# A nanobody against a Bacillaceae thioredoxin family protein

The target is a thioredoxin family protein from Bacillaceae.

Target sequence: MVKEISQTDISKLQTSSKKSVVFFYTPLCGTCKLASQMLKITDEALGAESIELFECNLNLHPEMAVQWEIESVPCLLFISGGKVREKLYSFRSVDYIFEKLQVFFTVK

Starting nanobody, numbered sequentially along the chain rather than by an antibody scheme: QVQLVESGGGLVQAGGSLRLSCAASGFTSPIESSAWYRQAPGKEREWVAAILFDESLIKYADSVKGRFTISRDNAKNTVYLQMNSLKPEDTAVYYCYVVAQRIYWGQGTQVTVSA

Computed backbone of the complex, before any changes:
Amino acid sequence: MVKEISQTDISKLQTSSKKSVVFFYTPLCGTCKLASQMLKITDEALGAESIELFECNLNLHPEMAVQWEIESVPCLLFISGGKVREKLYSFRSVDYIFEKLQVFFTVK
Amino acid sequence: QVQLVESGGGLVQAGGSLRLSCAASGFTSPIESSAWYRQAPGKEREWVAAILFDESLIKYADSVKGRFTISRDNAKNTVYLQMNSLKPEDTAVYYCYVVAQRIYWGQGTQVTVSA
């Protein structure tokens, strides 16, 4: 389930050993709406597995832009052990995003 | 051609005040938010203050709360940072930051606070 990121969640991204994925967007971004739809379809397809999948309105969290070096929206950020593992600005297709998430959460 | 033009930096004594301006032009996507960041020598760039275009949310870093005020003038498409009770620790290059689908940075303006 995609959850809007909280301040508590942001703090945990830096220190958590868990794998997390953050979707950066802004409300007026049209391509972000399409990317969000792809992500939600993918999340449903992954099923009930406990995936830490967040969405973040970048306007409300400007500190995240510098901390994680976000250059534009939409952006899908993959974090493990407080480090960026992958950063995607092109969502391509539901199949593409599904594979990225599945690989990230199942393998090293 | 997107432009962010910063002005108002300079040298000031501790306890003094400065007002920074950042005038935005050439945007084709709606500006959604603006912010100020700063970078002191040898340090990481850090967030200072942010404001939504509609002013419904204004945020400050703890280190500047009560001393700095961010504001905007929509008619001039300009964001301001009023800096009062300045300390030597506030010495840094101050950068304007704008979100309009892409993130845009100004070139920076130097603020130097002497003892």
């Amino acid at each position: 389930m995609v959850k809007e990121i909280s301040q508590t969640d942001i703090s945990k991204l830096q220190t958590s050993s868990k794998k997390s994925v953050v979707f950066f967007y802004t409300p007026l971004c049209g391509t972000c709406k399409l990317a969000s739809q792809m992500l939600k379809i993918t999340d449903e397809a992954l099923g009930a597995e406990s995936i830490e999948l967040f969405e973040c309105n970048l306007n409300l969290h400007p500190e995240m832009a510098v901390q994680w070096e976000i250059e534009s929206v939409p952006c899908l950020l993959f974090i493990s052990g407080g480090k960026v593992r992958e950063k995607l600005y092109s969502f391509r297709s539901v199949d593409y995003i599904f594979e990225k998430l599945q690989v990230f959460f199942t393998v090293k | 051609q997107v432009q962010l033009v910063e002005s108002g930096g300079g040298l000031v004594q501790a306890g003094g005040s400065l007002r920074l301006s950042c005038a935005a032009s050439g945007f084709t996507s709606p500006i959604e938010s603006s912010a100020w960041y700063r970078q002191a020598p040898g340090k990481e760039r850090e967030w200072v203050a942010a404001i939504l275009f509609d002013e419904s949310l204004i945020k400050y870093a703890d280190s500047v709360k009560g001393r700095f005020t961010i504001s905007r003038d929509n008619a001039k498409n300009t964001v301001y940072l009023q800096m009062n009770s300045l300390k030597p620790e506030d010495t840094a290059v101050y950068y304007c930051y704008v979100v309009a689908q892409r993130i845009y940075w100004g070139q920076g303006t130097q603020v130097t606070v002497s003892a």

All structures and binding effects described here are inferred by computation, not observed in experiments.

## The CDR loops and their target contacts

We begin with two mutations in the nanobody's CDR3, Y97M and I103R. Y97 rests on target A65, while I103 lies against target L58, I70 and E71 and makes a backbone-to-backbone hydrogen bond with E71. The pair is predicted to bind far worse than the starting design. The calculation finds no reliable way to seat this nanobody. A charged arginine may suit that partly hydrophobic patch poorly, but we cannot separate the two mutations.

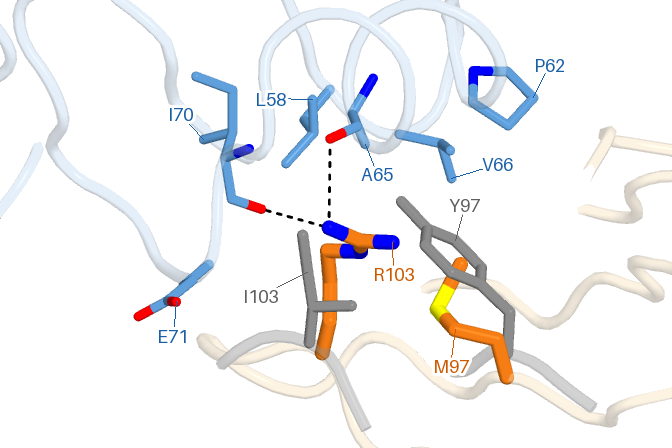
I103R and Y97M near target L58, A65, I70 and E71, with old side chains in gray, new ones in orange and target residues in blue. The close-ups each come from a single predicted structure, whose polar contacts are dashed; the text counts only contacts that most of the models share.

Round 2 moves to CDR2 with L52N, replacing a leucine that sits against target N59 and L60. The calculation strongly disfavors it, and again no dependable binding arrangement emerges. Asparagine is close to leucine in size but polar, so the likely problem is the loss of a hydrophobic partner for target L60.

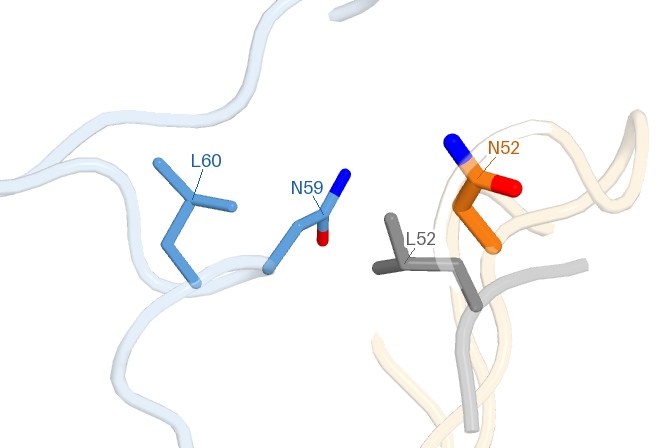
L52N beside target N59 and L60.

In round 3 we try L52F at the same site, together with V99I in CDR3, where the valine only grazes target T26 and N59. This design is predicted to bind worse. F52 keeps the leucine's partners and I99 reaches target L58, but contacts slip elsewhere: nanobody P30 leaves target L28, S33 stops packing against target N59, and K59 loses its salt bridge to target E63. Perhaps the added bulk shifts the nanobody, though either mutation could be responsible.

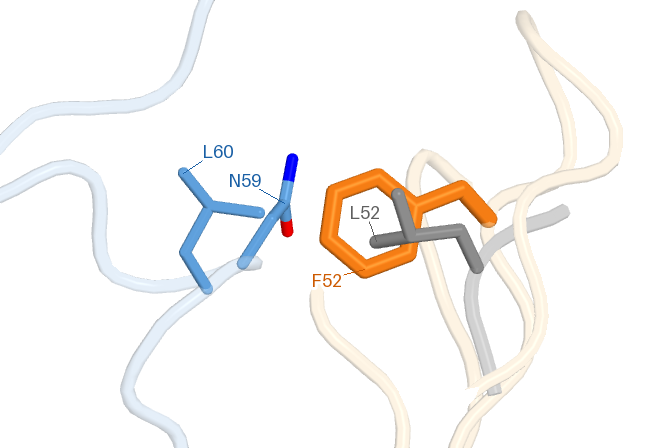
L52F beside target N59 and L60.

Round 4 combines E32F and S33G in CDR1 with L57H in CDR2. E32 hydrogen bonds to target T26, N59 and the backbone of L28, and also packs against T26 and L28. S33 touches and hydrogen bonds to target N59, while L57 just brushes target L60. The result is strongly disfavored, with no trustworthy model of the complex. Neither phenylalanine nor glycine can supply those side-chain hydrogen bonds, which is a plausible explanation, although the histidine may contribute too.

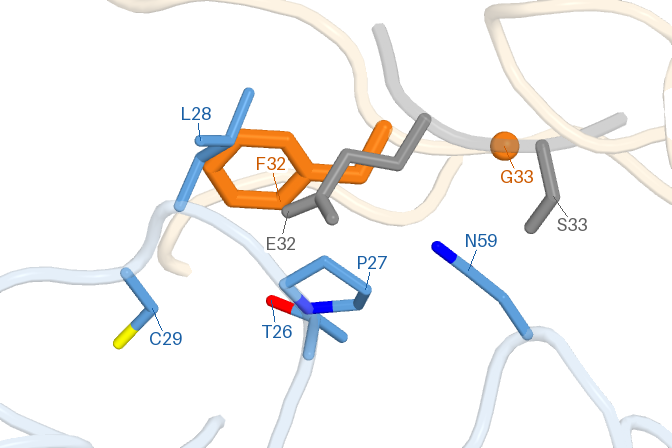
E32F and S33G near target T26, P27, L28, C29 and N59.

## CDR2 and CDR3 around target residues 58 to 63

Round 5 makes a single mutation, K59R. The nanobody's lysine hydrogen bonds to the backbone of target L60 and forms a salt bridge with target E63. Predicted binding is about the same, so we stay with the starting design. Arginine retains the hydrogen bond but not the salt bridge, which suggests that this charge pair is not decisive here.

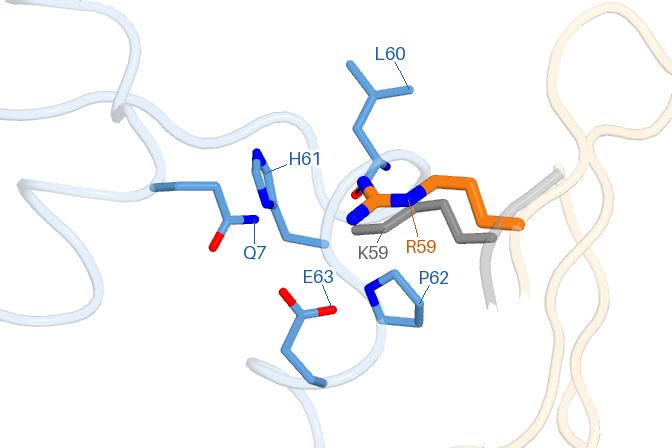
K59R near target L60, H61, P62 and E63.

Next comes A50L, at a CDR2 alanine that touches target P62. The calculation favors it, making this the best design so far. L50 still meets P62, and framework residue Y37 gains a hydrogen bond to the backbone of target E63. Meanwhile, nanobody W47 loses contact with E63, and K59 gives up both its hydrogen bond and its salt bridge. A larger nonpolar side chain probably covers the proline ring well enough to outweigh those losses.

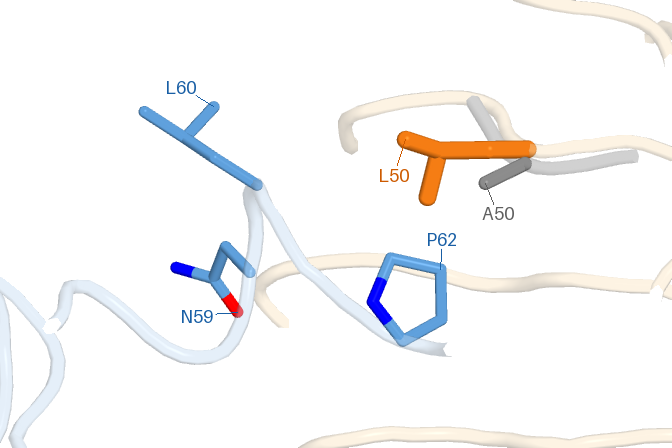
A50L near target N59, L60 and P62.

Building on that, round 7 introduces L50M and V99L. L50 lies on target P62, and V99 is still only on the fringe of target T26 and N59. The pair is predicted to bind better, and we carry both forward. M50 stays on P62, while L99 settles against target T26, L58 and N59. Nanobody K59 recovers its hydrogen bond, although L52 loses target L60 and I103 loses target L58. Leucine's longer reach may fill a gap left by valine, but methionine could share the credit.

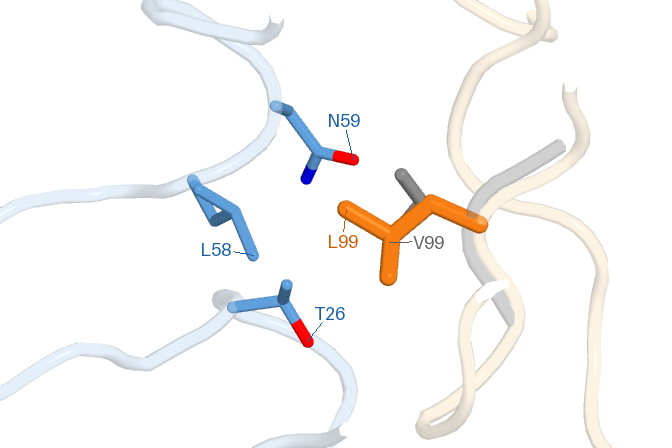
V99L near target T26, L58 and N59.

Round 8 revisits both positions with M50F and L99N, replacing the methionine on target P62 and the leucine against target T26, L58 and N59. Predicted binding is far worse. F50 touches target N59 as well as P62, but N99 hardly reaches the leucine's partners. Nanobody P30 and W47 lose target L28 and P62 respectively, while Q101 picks up target C29. Lost nonpolar packing at position 99 is one reasonable explanation, and crowding by the ring at position 50 is another.

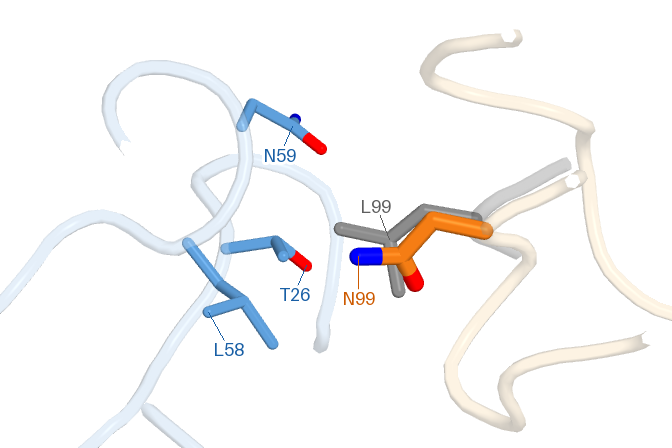
L99N near target T26, L58 and N59.

## Target loops and the neighboring helices

Round 9 brings together L57Y, K59R and Q101F. Nanobody L57 skims target L60, and K59 hydrogen bonds to that residue's backbone. Q101, in CDR3, hydrogen bonds to target T31 and holds target V73 through packing and a backbone-to-backbone hydrogen bond.

The calculation favors the combination, and all three mutations join the best design so far. Y57 now packs against target L60, as does L52 once more, and R59 adds a salt bridge to target E63 while keeping the hydrogen bond. F101 preserves the backbone link to V73 and lies against target L28 and C29. Since K59R made little difference in an earlier background, the aromatic rings covering hydrophobic surface are tempting explanations, but neither is tested alone.

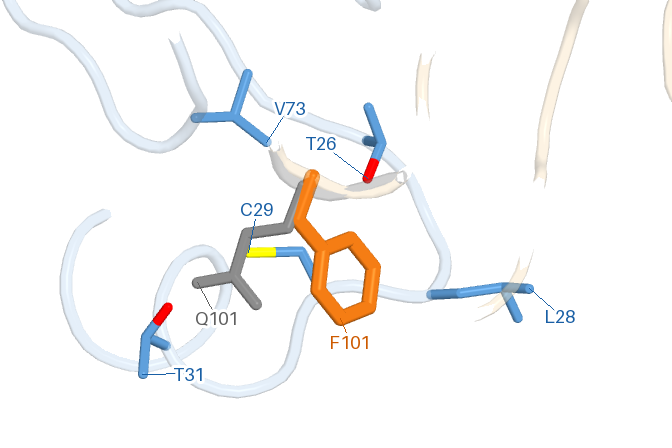
Q101F near target T26, L28, C29, T31 and V73.

In round 10 the mutation is I103Q. At this stage the isoleucine touches target A65 and E71 and pairs with the E71 backbone. This one is predicted to bind far worse. Q103 keeps the E71 contacts and even adds hydrogen bonds to the backbones of target A65 and I70. However, nanobody Y37 loses its hydrogen bond to target E63, and Y97 comes away from target P62 and A65. The new polar bonds may not repay the cost of removing water from the glutamine and disturbing its neighbors.

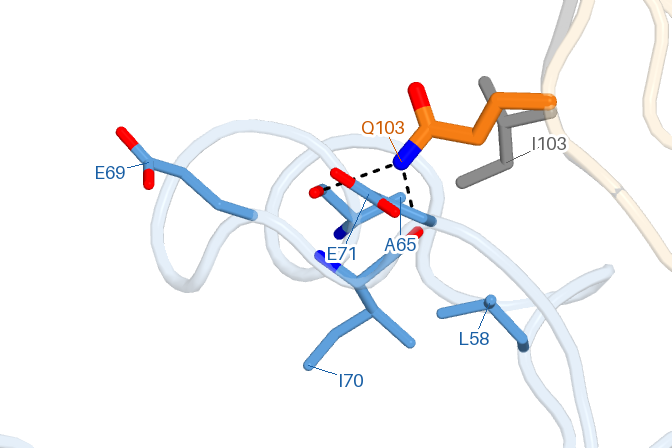
I103Q near target L58, A65, E69, I70 and E71.

Round 11 pairs E32R with Y57V. Nanobody E32 is hydrogen bonded to target T26, L28 and N59, and Y57 covers target L60. The calculation strongly disfavors the pair and cannot place the nanobody with any confidence. Arginine reverses the charge and offers hydrogen bond donors where glutamate offers acceptors, while valine may be too short for L60. As in round 4, positions 32 and 57 change together, so their roles remain entangled.

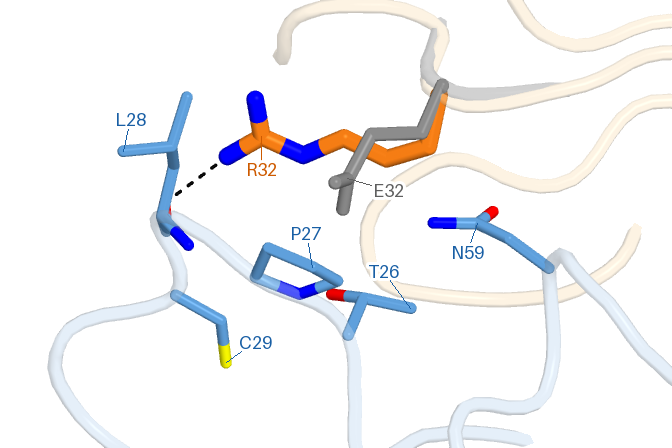
E32R near target T26, P27, L28, C29 and N59.

## CDR3 and the target loop at residues 70 to 73

For round 12 we make R102Q, at a CDR3 arginine that leans on target S72. Predicted binding is essentially unchanged, and we keep the arginine. Glutamine makes the same contact, so a positive charge seems unnecessary at this position.

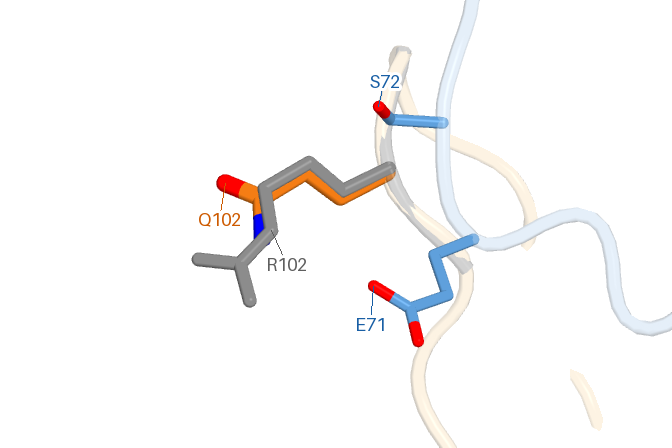
R102Q beside target E71 and S72.

Round 13 tries Y57I, L99N and I103F. Y57 rests on target L60, L99 on target T26, L58 and N59, and I103 on target A65 and E71, with its backbone bond to E71. The design is predicted to bind far worse. I57 keeps L60, but N99 exchanges its packing for a hydrogen bond to N59. F103 spreads over target L58, I70, E71 and S72 and loses the backbone bond. Nanobody E32, Y97 and F101 also lose packing against target T26, A65 and L28 respectively. The altered CDR3 probably fits less well, though no single mutation can be blamed.

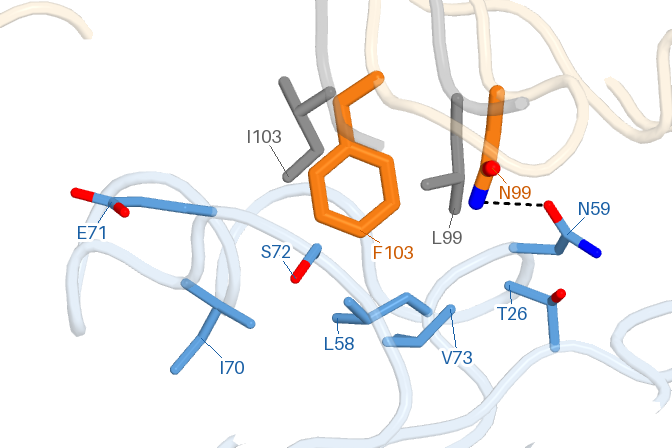
I103F and L99N near target T26, L58, N59, I70, E71 and S72.

Round 14 combines Y97R with R102Q. The tyrosine lies against target P62 and A65, and the arginine against target S72. This pair is strongly disfavored. Q102 keeps its contact, but R97 makes only glancing contact with the tyrosine's partners, and nanobody E32 and Y37 lose their hydrogen bonds to target N59 and E63. Because R102Q alone was neutral, Y97R is the likely cause, perhaps by placing a long, charged side chain beside a nonpolar surface.

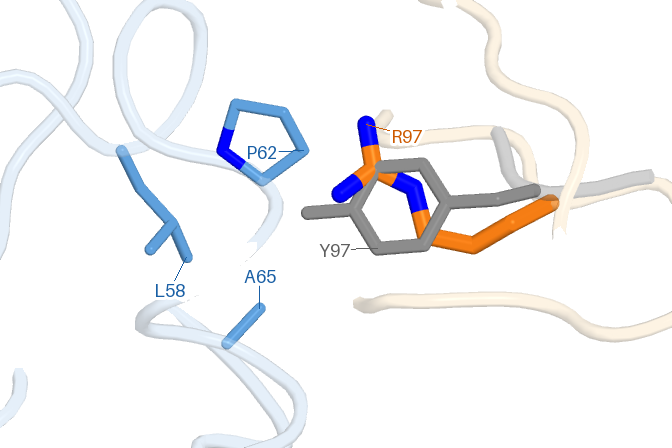
Y97R near target L58, P62 and A65.

With R102H in round 15, we again replace the arginine resting on target S72. The histidine version is predicted to bind worse. It still touches S72, so the contacts do not explain why it differs from arginine and glutamine.

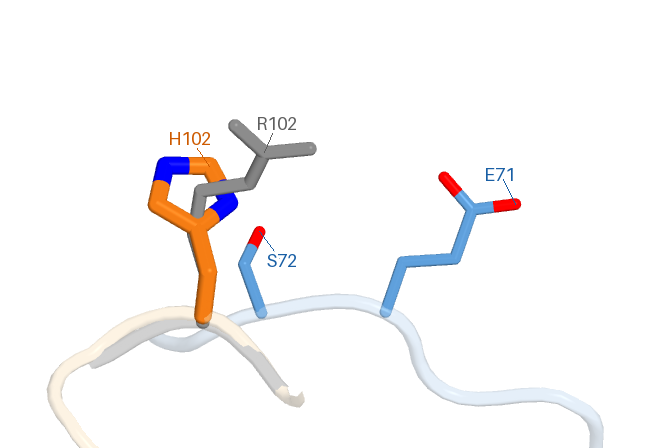
R102H beside target E71 and S72.

## CDR1 and CDR3 around target L28 and A65

Round 16 introduces P30W in CDR1, along with L52F and F101I. P30 touches target L28, L52 touches target N59 and L60, and F101 covers target L28 and C29 while pairing with the V73 backbone. The calculation strongly disfavors this design. F52 keeps its partners, and I101 retains C29 and the backbone bond, but it loses L28, and W30 finds no stable contact. Uncovering L28 from both sides is a plausible cause, though L52F may also play a part.

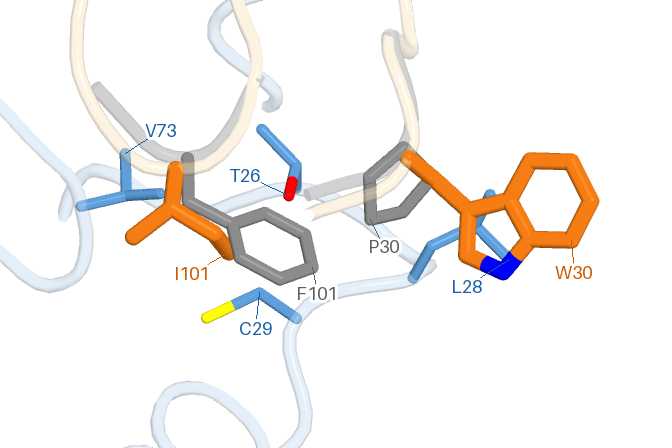
F101I and P30W near target T26, L28, C29 and V73.

In round 17, P30V alone replaces the proline against target L28. Predicted binding is worse. Valine scarcely reaches L28, and nearby nanobody E32 loses its hydrogen bond to target N59. Proline's rigid ring may both supply the contact and hold CDR1 in a suitable shape.

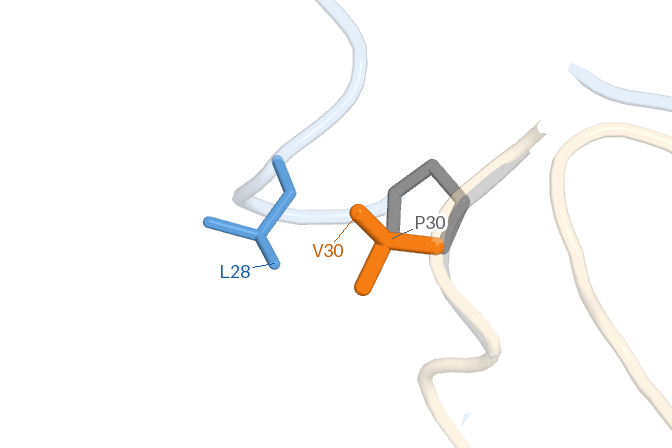
P30V beside target L28.

Round 18 makes S29N and Y97S. S29, in CDR1, has no lasting contact with the target, whereas Y97 lies against target P62 and A65. The pair is predicted to bind better and becomes the best design so far. Neither new residue holds a steady contact, and nanobody E32 and Y37 lose their hydrogen bonds to target N59 and E63. The contacts do not explain this gain, and we cannot assign it to either mutation. Those same bonds disappeared in round 14, so their loss alone is unlikely to explain that result.

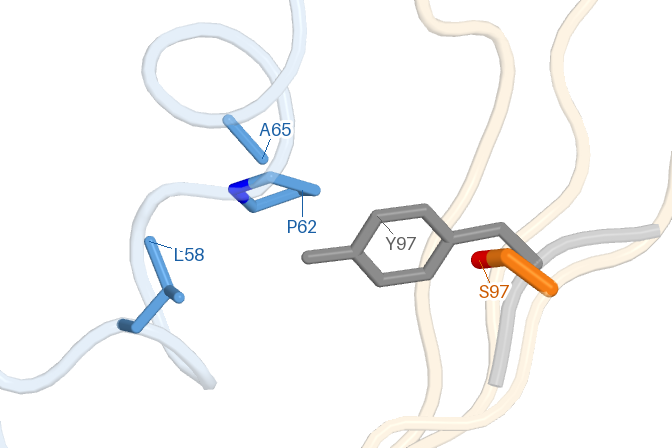
Y97S near target L58, P62 and A65.

Round 19 tests F101P and I103V. F101 covers target L28 and C29 and pairs with the V73 backbone, while I103 now holds only its backbone bond to target E71. The calculation disfavors the pair. Both backbone bonds survive, V103 packs against E71, and nanobody E32 regains its bond to target N59. P101, however, keeps C29 without reaching L28. That loss may again matter, although the valine's effect is not isolated.

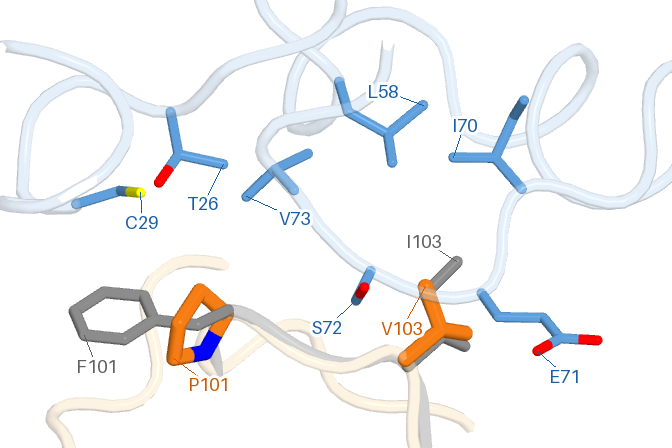
F101P and I103V near target T26, C29, L58, I70, E71, S72 and V73.

## The whole interface

The best design overall comes from round 18 and carries S29N, A50M, L57Y, K59R, Y97S, V99L and Q101F. It is predicted to bind far better than the starting nanobody, and its interface is modelled with confidence.

Final sequence: QVQLVESGGGLVQAGGSLRLSCAASGFTNPIESSAWYRQAPGKEREWVAMILFDESYIRYADSVKGRFTISRDNAKNTVYLQMNSLKPEDTAVYYCSVLAFRIYWGQGTQVTVSA

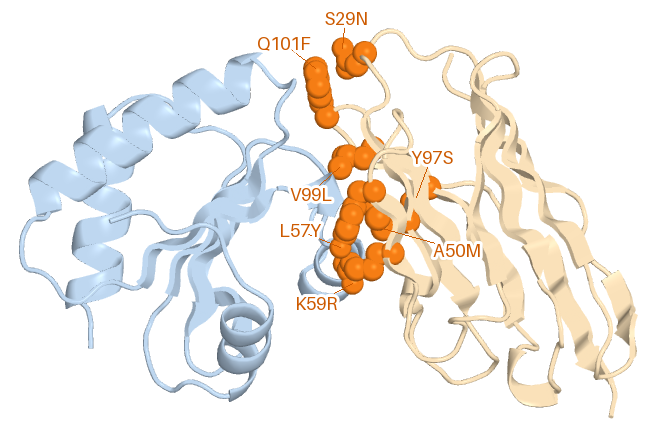
The final complex, with the target in pale blue, the nanobody in pale orange and side chains that differ from the start as orange spheres.

So what does this target want? The predictions favor nonpolar cover for its L28, L58, L60 and P62. On the nanobody, that means P30 and F101 against L28, leucine at 99 against L58, L52 and Y57 against L60, and leucine or methionine at 50 against P62. Framework residues Y37, W47 and W105 complete the cover around target P62 and V66. Several of these preferences rest on combined mutations.

The favored designs also keep E32 and S33 hydrogen bonded around target T26, L28 and N59, and the backbones of residues 101 and 103 paired with target V73 and E71. Isoleucine remains the preferred residue at 103. Position 59 accepts lysine or arginine, position 102 accepts arginine or glutamine, and position 97 can be a small serine, at least alongside N29.

The calculations argue against asparagine at 52, glutamine at 103, histidine at 102 and valine at 30, and probably against arginine at 97 and asparagine at 99. Above all, they discourage trading well-fitted hydrophobic side chains for polar ones, even when the trade adds hydrogen bonds.